Designing a minibinder against a Nudix hydrolase domain

How does a small helical protein hold on to a surface crowded with charge? Our target, a Nudix hydrolase domain-containing protein from Chloroflexota, presents a cluster of glutamates, along with arginines and some aromatic rings. Charged groups are comfortable in water, so a binder that covers them has to make up for the water it displaces.

Here is the target sequence: MNQQGSGTGPLSKGSSSRGTGPLSVLRKTHVVTCFLMRTDERPARILLARRSQRVGSYNGAWAGISGFVEEGMTPLEQAYTEIQEETGLNRDQLRLLKTGAVVQHVDEALGRHFFIHPFLFEVVPPFTIQPDWEATEMRWIVPDELTRFETVPKLPEVYQSALHGEPA

And here is the starting binder, 71 residues long: MPREITDEDIDEFIRLAREEARRAAARGLWSAADRDAAYDAVISRMGRPPSPDAERQFRHHFRKTWYFFVR

In silico complex, binder last:
């Protein structure tokens, strides 16, 4: 749900052939959501990225760094890939703090059962964020401020899962 | 100044990416090799190919589009 994939396929919604029936068989879809935390200033802040109008139906919504877990990848390997692609940060600039319990989300319209793998990373100074064109804005926020942002569905729950996850 | 990605380039890419991903899905073409071939088709159809610096971003966006439609 924090994956914009659910909003990038309006044509599949128009087809109406997916995820139907009394006990719908939904496609299991694994995604990662990464929260990048900076602690070099107090209070600690996490990075949110505002989605471009060009990338899906949740245009303008705020999200963490997210993506589908690709074939042959573990969720953690995918997390590093998405962070590098969306922010330019490499592994040596990141310290994994927590691995959260999976958060599940069913999207009946897309015929998908999402398994959202949350991760909390610390960003190690010095760093510069290099956003790609998929995000129109990135902002460091105090986590308590999450409720003030229009976010993709379940983002606060996914953050809590990451925050209370297993230590690295 | 290096060649910049224009809004028109992005709009064209998004349209072609959706078309090629839908075509692959209709044909049951799911592999990473199928994905890469579909991406090459998108790039070959663009009137102005992306610079090497822009290609990483286009390929990243294509992967998300692909997984949405095919997987």

Every structure and outcome here is a computed prediction, untested at the bench.

At the start, the binder's first helix lies against the target's Arg54 and Trp133, while its third runs past the target's Glu82, Glu85, Glu86 and Glu134. We compare each mutant with the parent sequence, meaning the best design so far.

We begin with histidine 61 to asparagine, and computed binding stays about level. From the third helix, either side chain rests against the target's Trp133 and hydrogen bonds to its Glu134. The pose shifts, but the amide seems able to do the imidazole's job. We keep histidine.

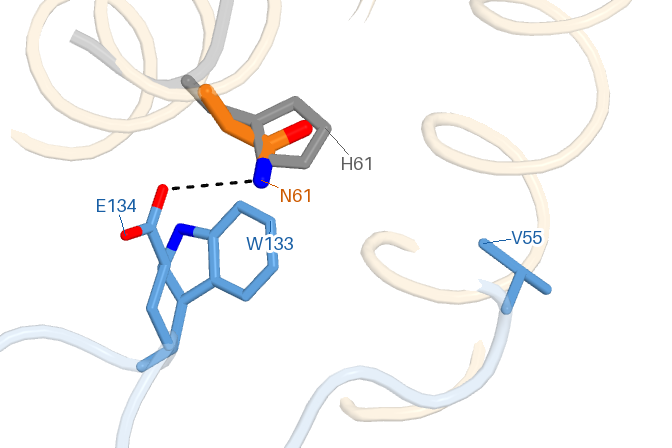
Histidine 61 to asparagine, with the old side chain gray, the new one orange, and the target's Val55, Trp133 and Glu134 blue. Only one of the repeated predictions is pictured each time, with dashes for its possible hydrogen bonds; only those that persist from model to model count as bonds in the text.

Changing arginine 56 to lysine makes no real difference to predicted affinity. This third-helix arginine lies along the target's Glu85 and forms a salt bridge with it, whereas lysine hydrogen bonds to the neighboring Gln84. The trade looks even, and arginine stays.

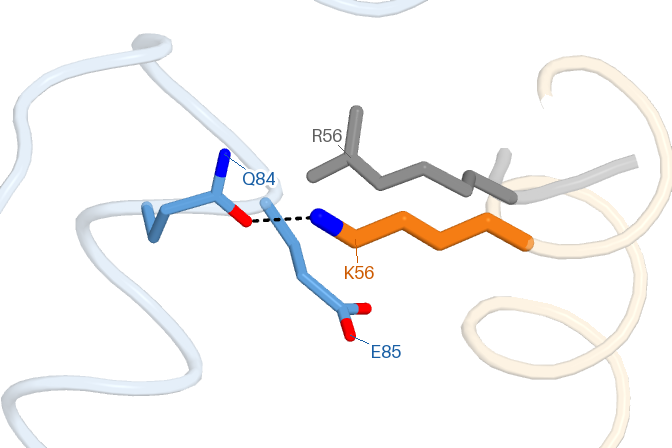
Arginine 56 to lysine, beside the target's Gln84 and Glu85.

In the first helix we try isoleucine 10 to arginine, and the calculation has no preference. Isoleucine touches the target's Arg54 and Trp133; arginine retains only the tryptophan, which is apparently enough. The parent sequence stands.

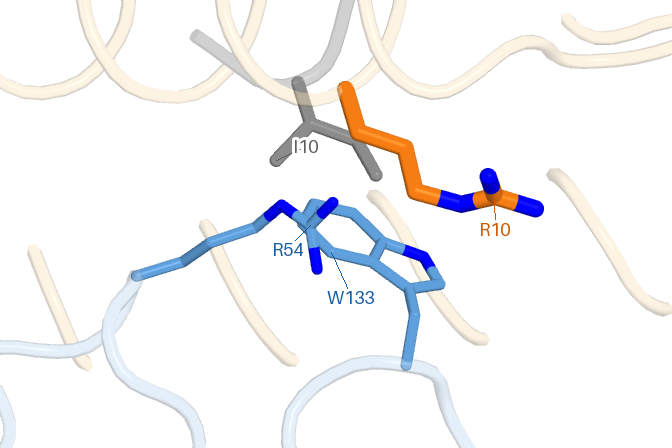
Isoleucine 10 to arginine, with the target's Arg54 and Trp133.

At the binder's C-terminus, arginine 71 to tryptophan leaves computed binding much as it was. A hydrogen bond from this residue's backbone to the target's Arg112 disappears as the pose shifts, and the indole settles against the target's Pro10 and Glu71. These may offset each other, and the change is not kept.

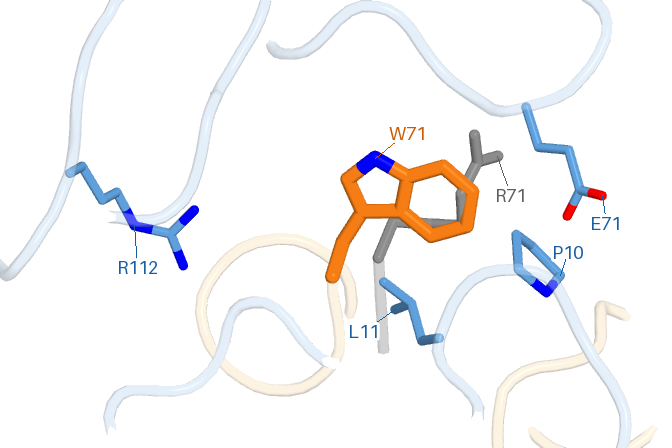
Arginine 71 to tryptophan, among the target's Pro10, Leu11, Glu71 and Arg112.

Next comes phenylalanine 69 to glutamine, for which predicted affinity is about the same. The ring, near the end of the third helix, leans on the target's Thr8 and Gly9, while glutamine finds no lasting partner. Phenylalanine stays, although its packing seems to be worth little.

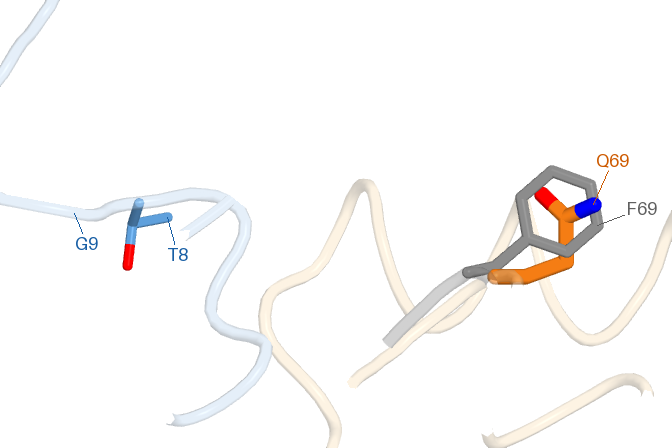
Phenylalanine 69 to glutamine, near the target's Thr8 and Gly9.

With isoleucine 5 to methionine, computed binding goes up. This position is in the loop ahead of the first helix, and neither residue makes steady contact with the target. The binder shifts, its Arg56 gaining a hydrogen bond to the backbone of the target's Glu85 and its Phe68 leaving the target's Thr8. The contacts do not show how methionine brings this about. The mutant becomes our parent sequence.

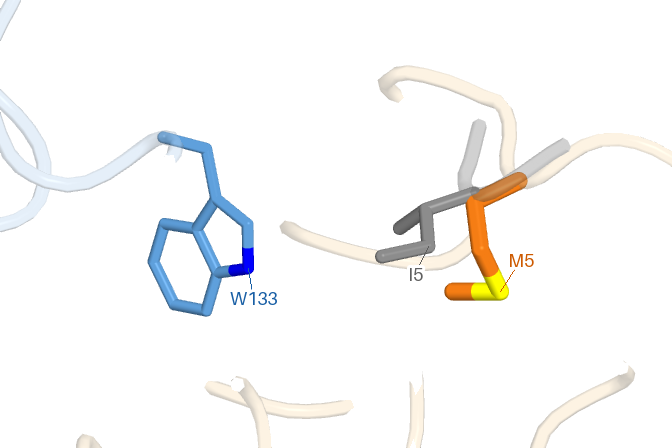
Isoleucine 5 to methionine, shown with the target's Trp133.

Threonine 65 to tyrosine is disfavored by the calculation. Threonine, in the third helix, has no regular target partner, and tyrosine reaches the target's Val55. The pose moves and new packing appears elsewhere, but the binder's Arg56 and His60 lose hydrogen bonds to the target's Glu85 backbone and Asp132, respectively, and its Arg71 loses a salt bridge to the target's Glu71. The added packing plausibly fails to repay those polar losses, and we keep threonine.

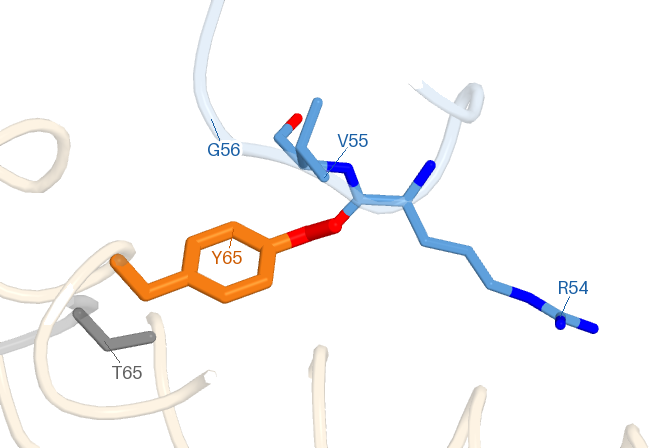
Threonine 65 to tyrosine, alongside the target's Arg54, Val55 and Gly56.

Now take phenylalanine 69 to tyrosine, where predicted affinity hardly moves. In the current parent sequence the phenylalanine has no persistent target contact, and tyrosine only grazes the target's Arg27. The pose shifts and the binder's Arg56 and His60 shed some contacts, at no evident cost. Nothing is carried forward.

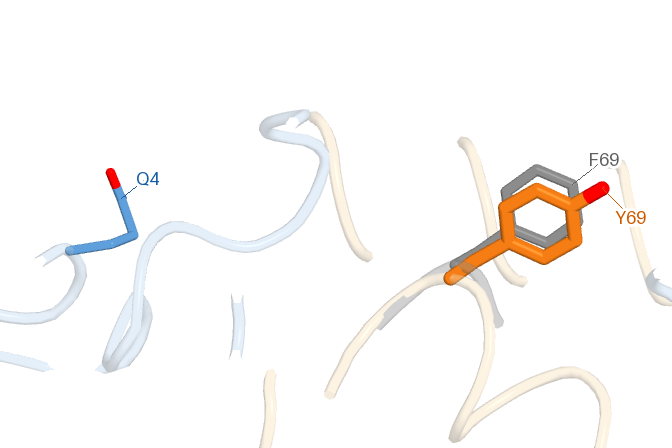
Phenylalanine 69 to tyrosine, with the target's Gln4.

When we change phenylalanine 69 to proline, computed binding goes down sharply. The ring has no steady contact to lose, and the mutant cannot be placed on the target with confidence, so we have no new contacts to read. Proline lacks a backbone amide hydrogen and may distort the end of the helix, where the binder's Tyr67 and Phe68 meet the target. We set it aside.

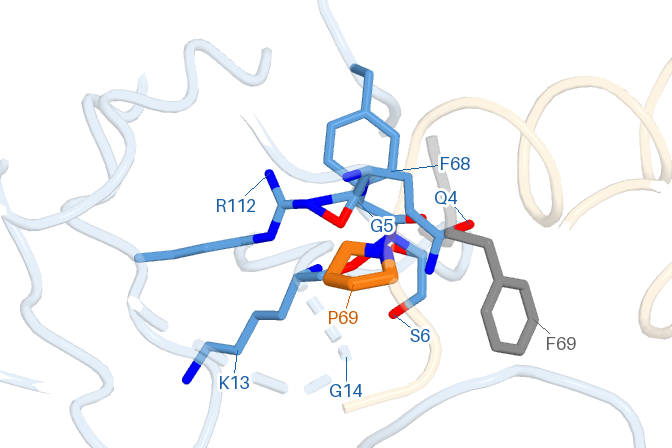
Phenylalanine 69 to proline, laid onto the parent's pose, with target residues including Gln4, Phe68 and Arg112.

Predicted affinity is lower for tyrosine 67 to phenylalanine. This third-helix tyrosine lies against the target's Phe68 and Glu70, and without its hydroxyl the ring keeps only the aromatic partner. The binder's His60 also loses its hydrogen bond to the target's Asp132. A ring with a polar tip probably suits a spot that is part aromatic and part acidic, and tyrosine remains.

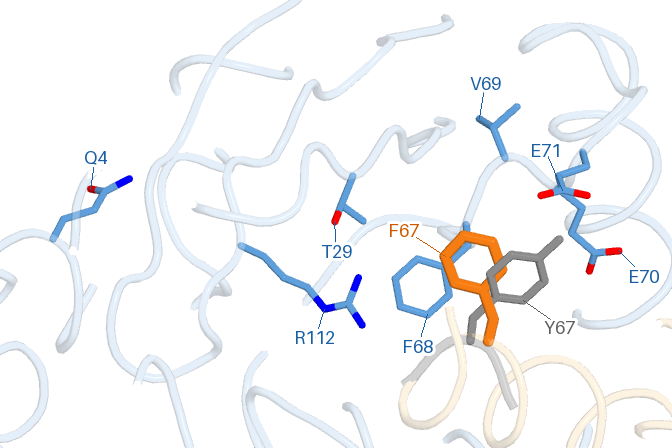
Tyrosine 67 to phenylalanine, with target residues including Phe68, Glu70, Glu71 and Arg112.

Glutamine 57 to lysine, also in the third helix, is favored by the calculation. Glutamine sits against the target's Asp132 and Trp133 and hydrogen bonds to the latter, while lysine merely brushes the target's Glu85 and Asp132. The binder's Arg56 and His60 lose contacts too as the pose shifts, so direct contacts do not explain the gain. One possibility is that positive charge helps at a distance near so many carboxylates. Lys57 joins Met5 in the parent sequence.

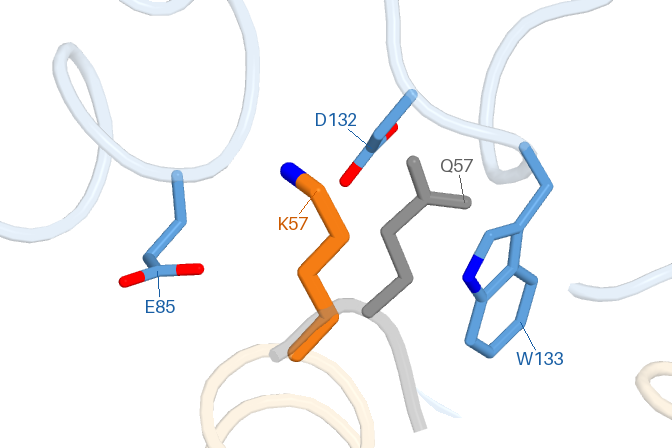
Glutamine 57 to lysine, near the target's Glu85, Asp132 and Trp133.

On this background we revisit phenylalanine 69 to tyrosine, and computed binding holds steady. Phenylalanine now touches the target's Pro10, and its backbone hydrogen bonds to the target's Arg18. Tyrosine instead hydrogen bonds to the target's Thr8, while the binder's own Arg18 reaches the backbone of the target's Arg54. Such changeable partners for position 69 suggest that none matters much. We stay with phenylalanine.

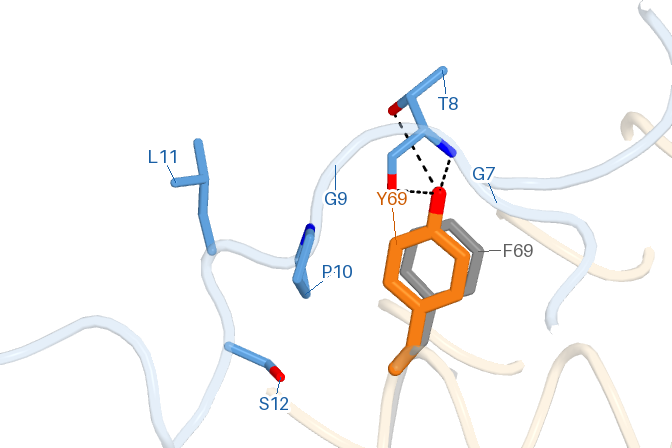
Phenylalanine 69 to tyrosine, beside the target's stretch from Gly7 to Ser12.

For phenylalanine 69 to glycine, computed binding goes down. The contacts with the target's Pro10 and Arg18 vanish, the pose shifts, and the binder's Arg71 loses its salt bridge to the target's Glu71. Recall that glutamine, in an earlier parent sequence, is tolerated without any steady contact. The likelier problem is therefore the backbone, since glycine and proline both tend to destabilize helices, while glutamine and tyrosine fit into them. Glycine is dropped.

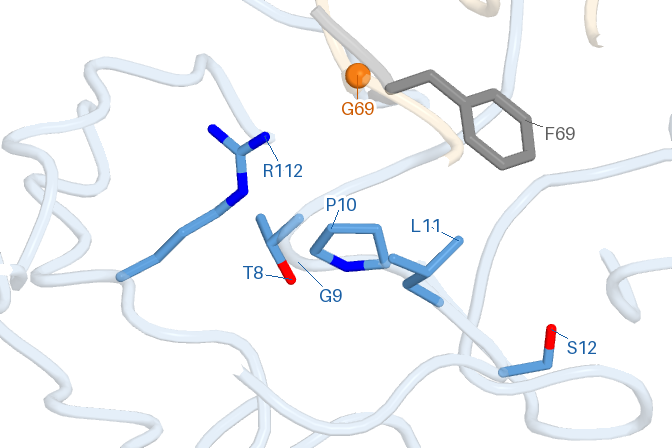
Phenylalanine 69 to glycine, with the target's Thr8 through Ser12 and Arg112.

Changing lysine 64 to threonine lowers predicted affinity. From the third helix, lysine forms salt bridges with the target's Glu82, Glu86 and Glu134, and also contacts its Ser6 and Gly7. Threonine, short and neutral, touches only the target's Phe68. The binder's Tyr67 gains contacts in the shifted pose, but these apparently cannot make up for taking the positive charge out of the acidic cluster. Lysine stays.

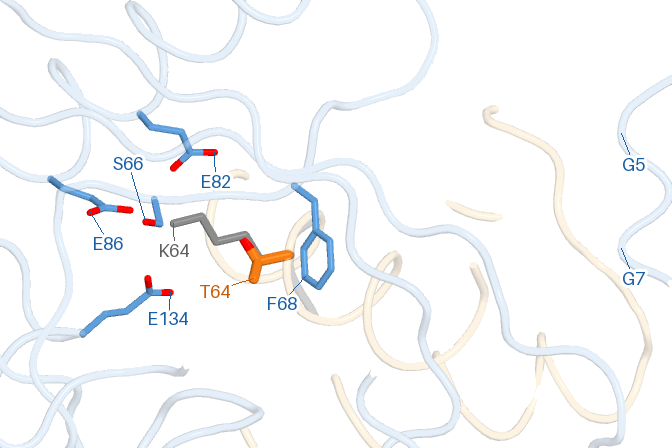
Lysine 64 to threonine, with target residues including Phe68, Glu82, Glu86 and Glu134.

Back in the first helix, isoleucine 14 to valine gives higher predicted affinity. Both side chains nestle against the target's Arg54 and Trp133. The pose shifts, however, and the binder's Arg18 gains hydrogen bonds to the backbone of the target's Gln53 and Val55. Being one carbon smaller, valine may let the helix sit more snugly against that loop. We carry it forward.

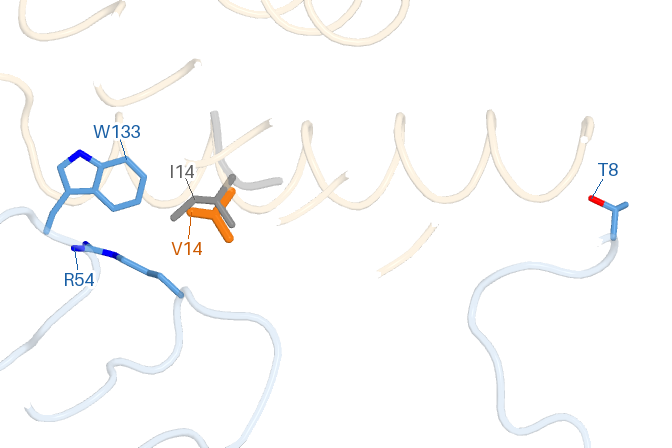
Isoleucine 14 to valine, with the target's Thr8, Arg54 and Trp133.

Histidine 61 to phenylalanine is strongly disfavored by the calculation. The new ring still lies against the target's Trp133 and Glu134 and even reaches its Arg54, but it cannot make histidine's hydrogen bond to Glu134. The binder's Arg18 also lets go of the target's Gln53 backbone. Since asparagine keeps the bond to Glu134 and is tolerated, the likely cost is covering a carboxylate without offering it a donor. Histidine stays.

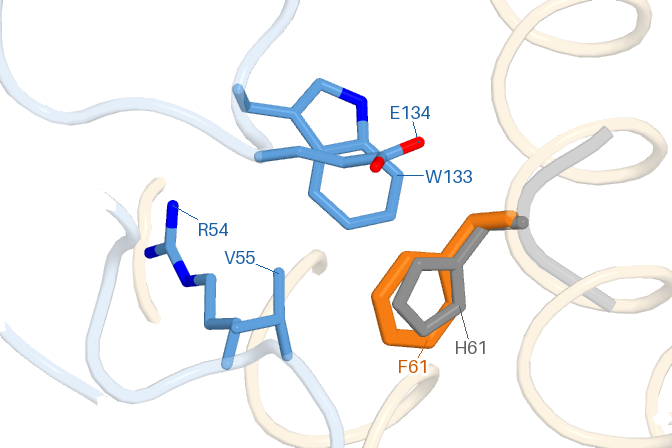
Histidine 61 to phenylalanine, among the target's Arg54, Val55, Trp133 and Glu134.

The best design overall thus combines isoleucine 5 to methionine, isoleucine 14 to valine and glutamine 57 to lysine. Its predicted affinity is far higher than that of the starting binder, and its interface is modelled with confidence.

Its sequence is: MPREMTDEDIDEFVRLAREEARRAAARGLWSAADRDAAYDAVISRMGRPPSPDAERKFRHHFRKTWYFFVR

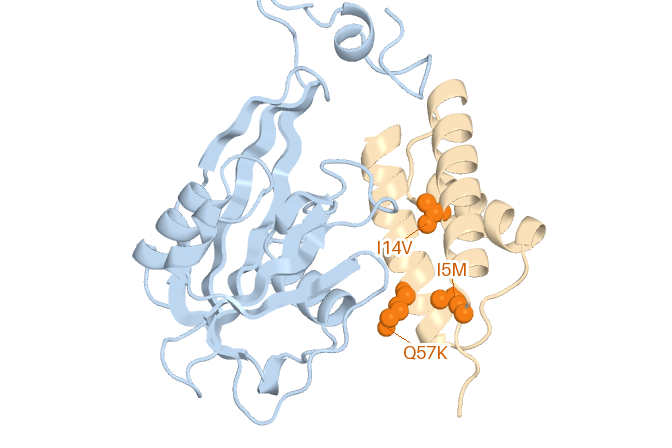
The final complex, with the target pale blue, the binder pale orange, and side chains that differ from the start as orange spheres.

So what does this target want? Along the binder's third helix, the predictions favor partners for the target's carboxylates: a long, positive side chain at 64 for Glu82, Glu86 and Glu134, a hydrogen bond donor at 61 for Glu134, and lysine over glutamine at 57. They also favor tyrosine at 67, against the target's Phe68. The binder's Arg56, His60 and Arg63 meet acidic residues in the model too, although lysine serves about as well at 56 and the other two positions are untested.

Along the first helix, the predictions favor compact valine at 14, beside the target's Arg54 and Trp133. In the modelled complex, the binder's Asp7 and Asp11 pair with that arginine, its Ile10, Phe13 and Phe58 surround the tryptophan, and its Arg18 holds the target's loop backbone. Away from the interface, methionine is preferred at 5 for reasons that remain unclear.

The changes to avoid, by these predictions, are a nonpolar ring at 61, a short neutral residue at 64, a bulky ring at 65, loss of the hydroxyl at 67, and a helix breaker at the otherwise tolerant position 69. On this surface, the calculation tends to favor keeping polar groups paired over simply adding more packing.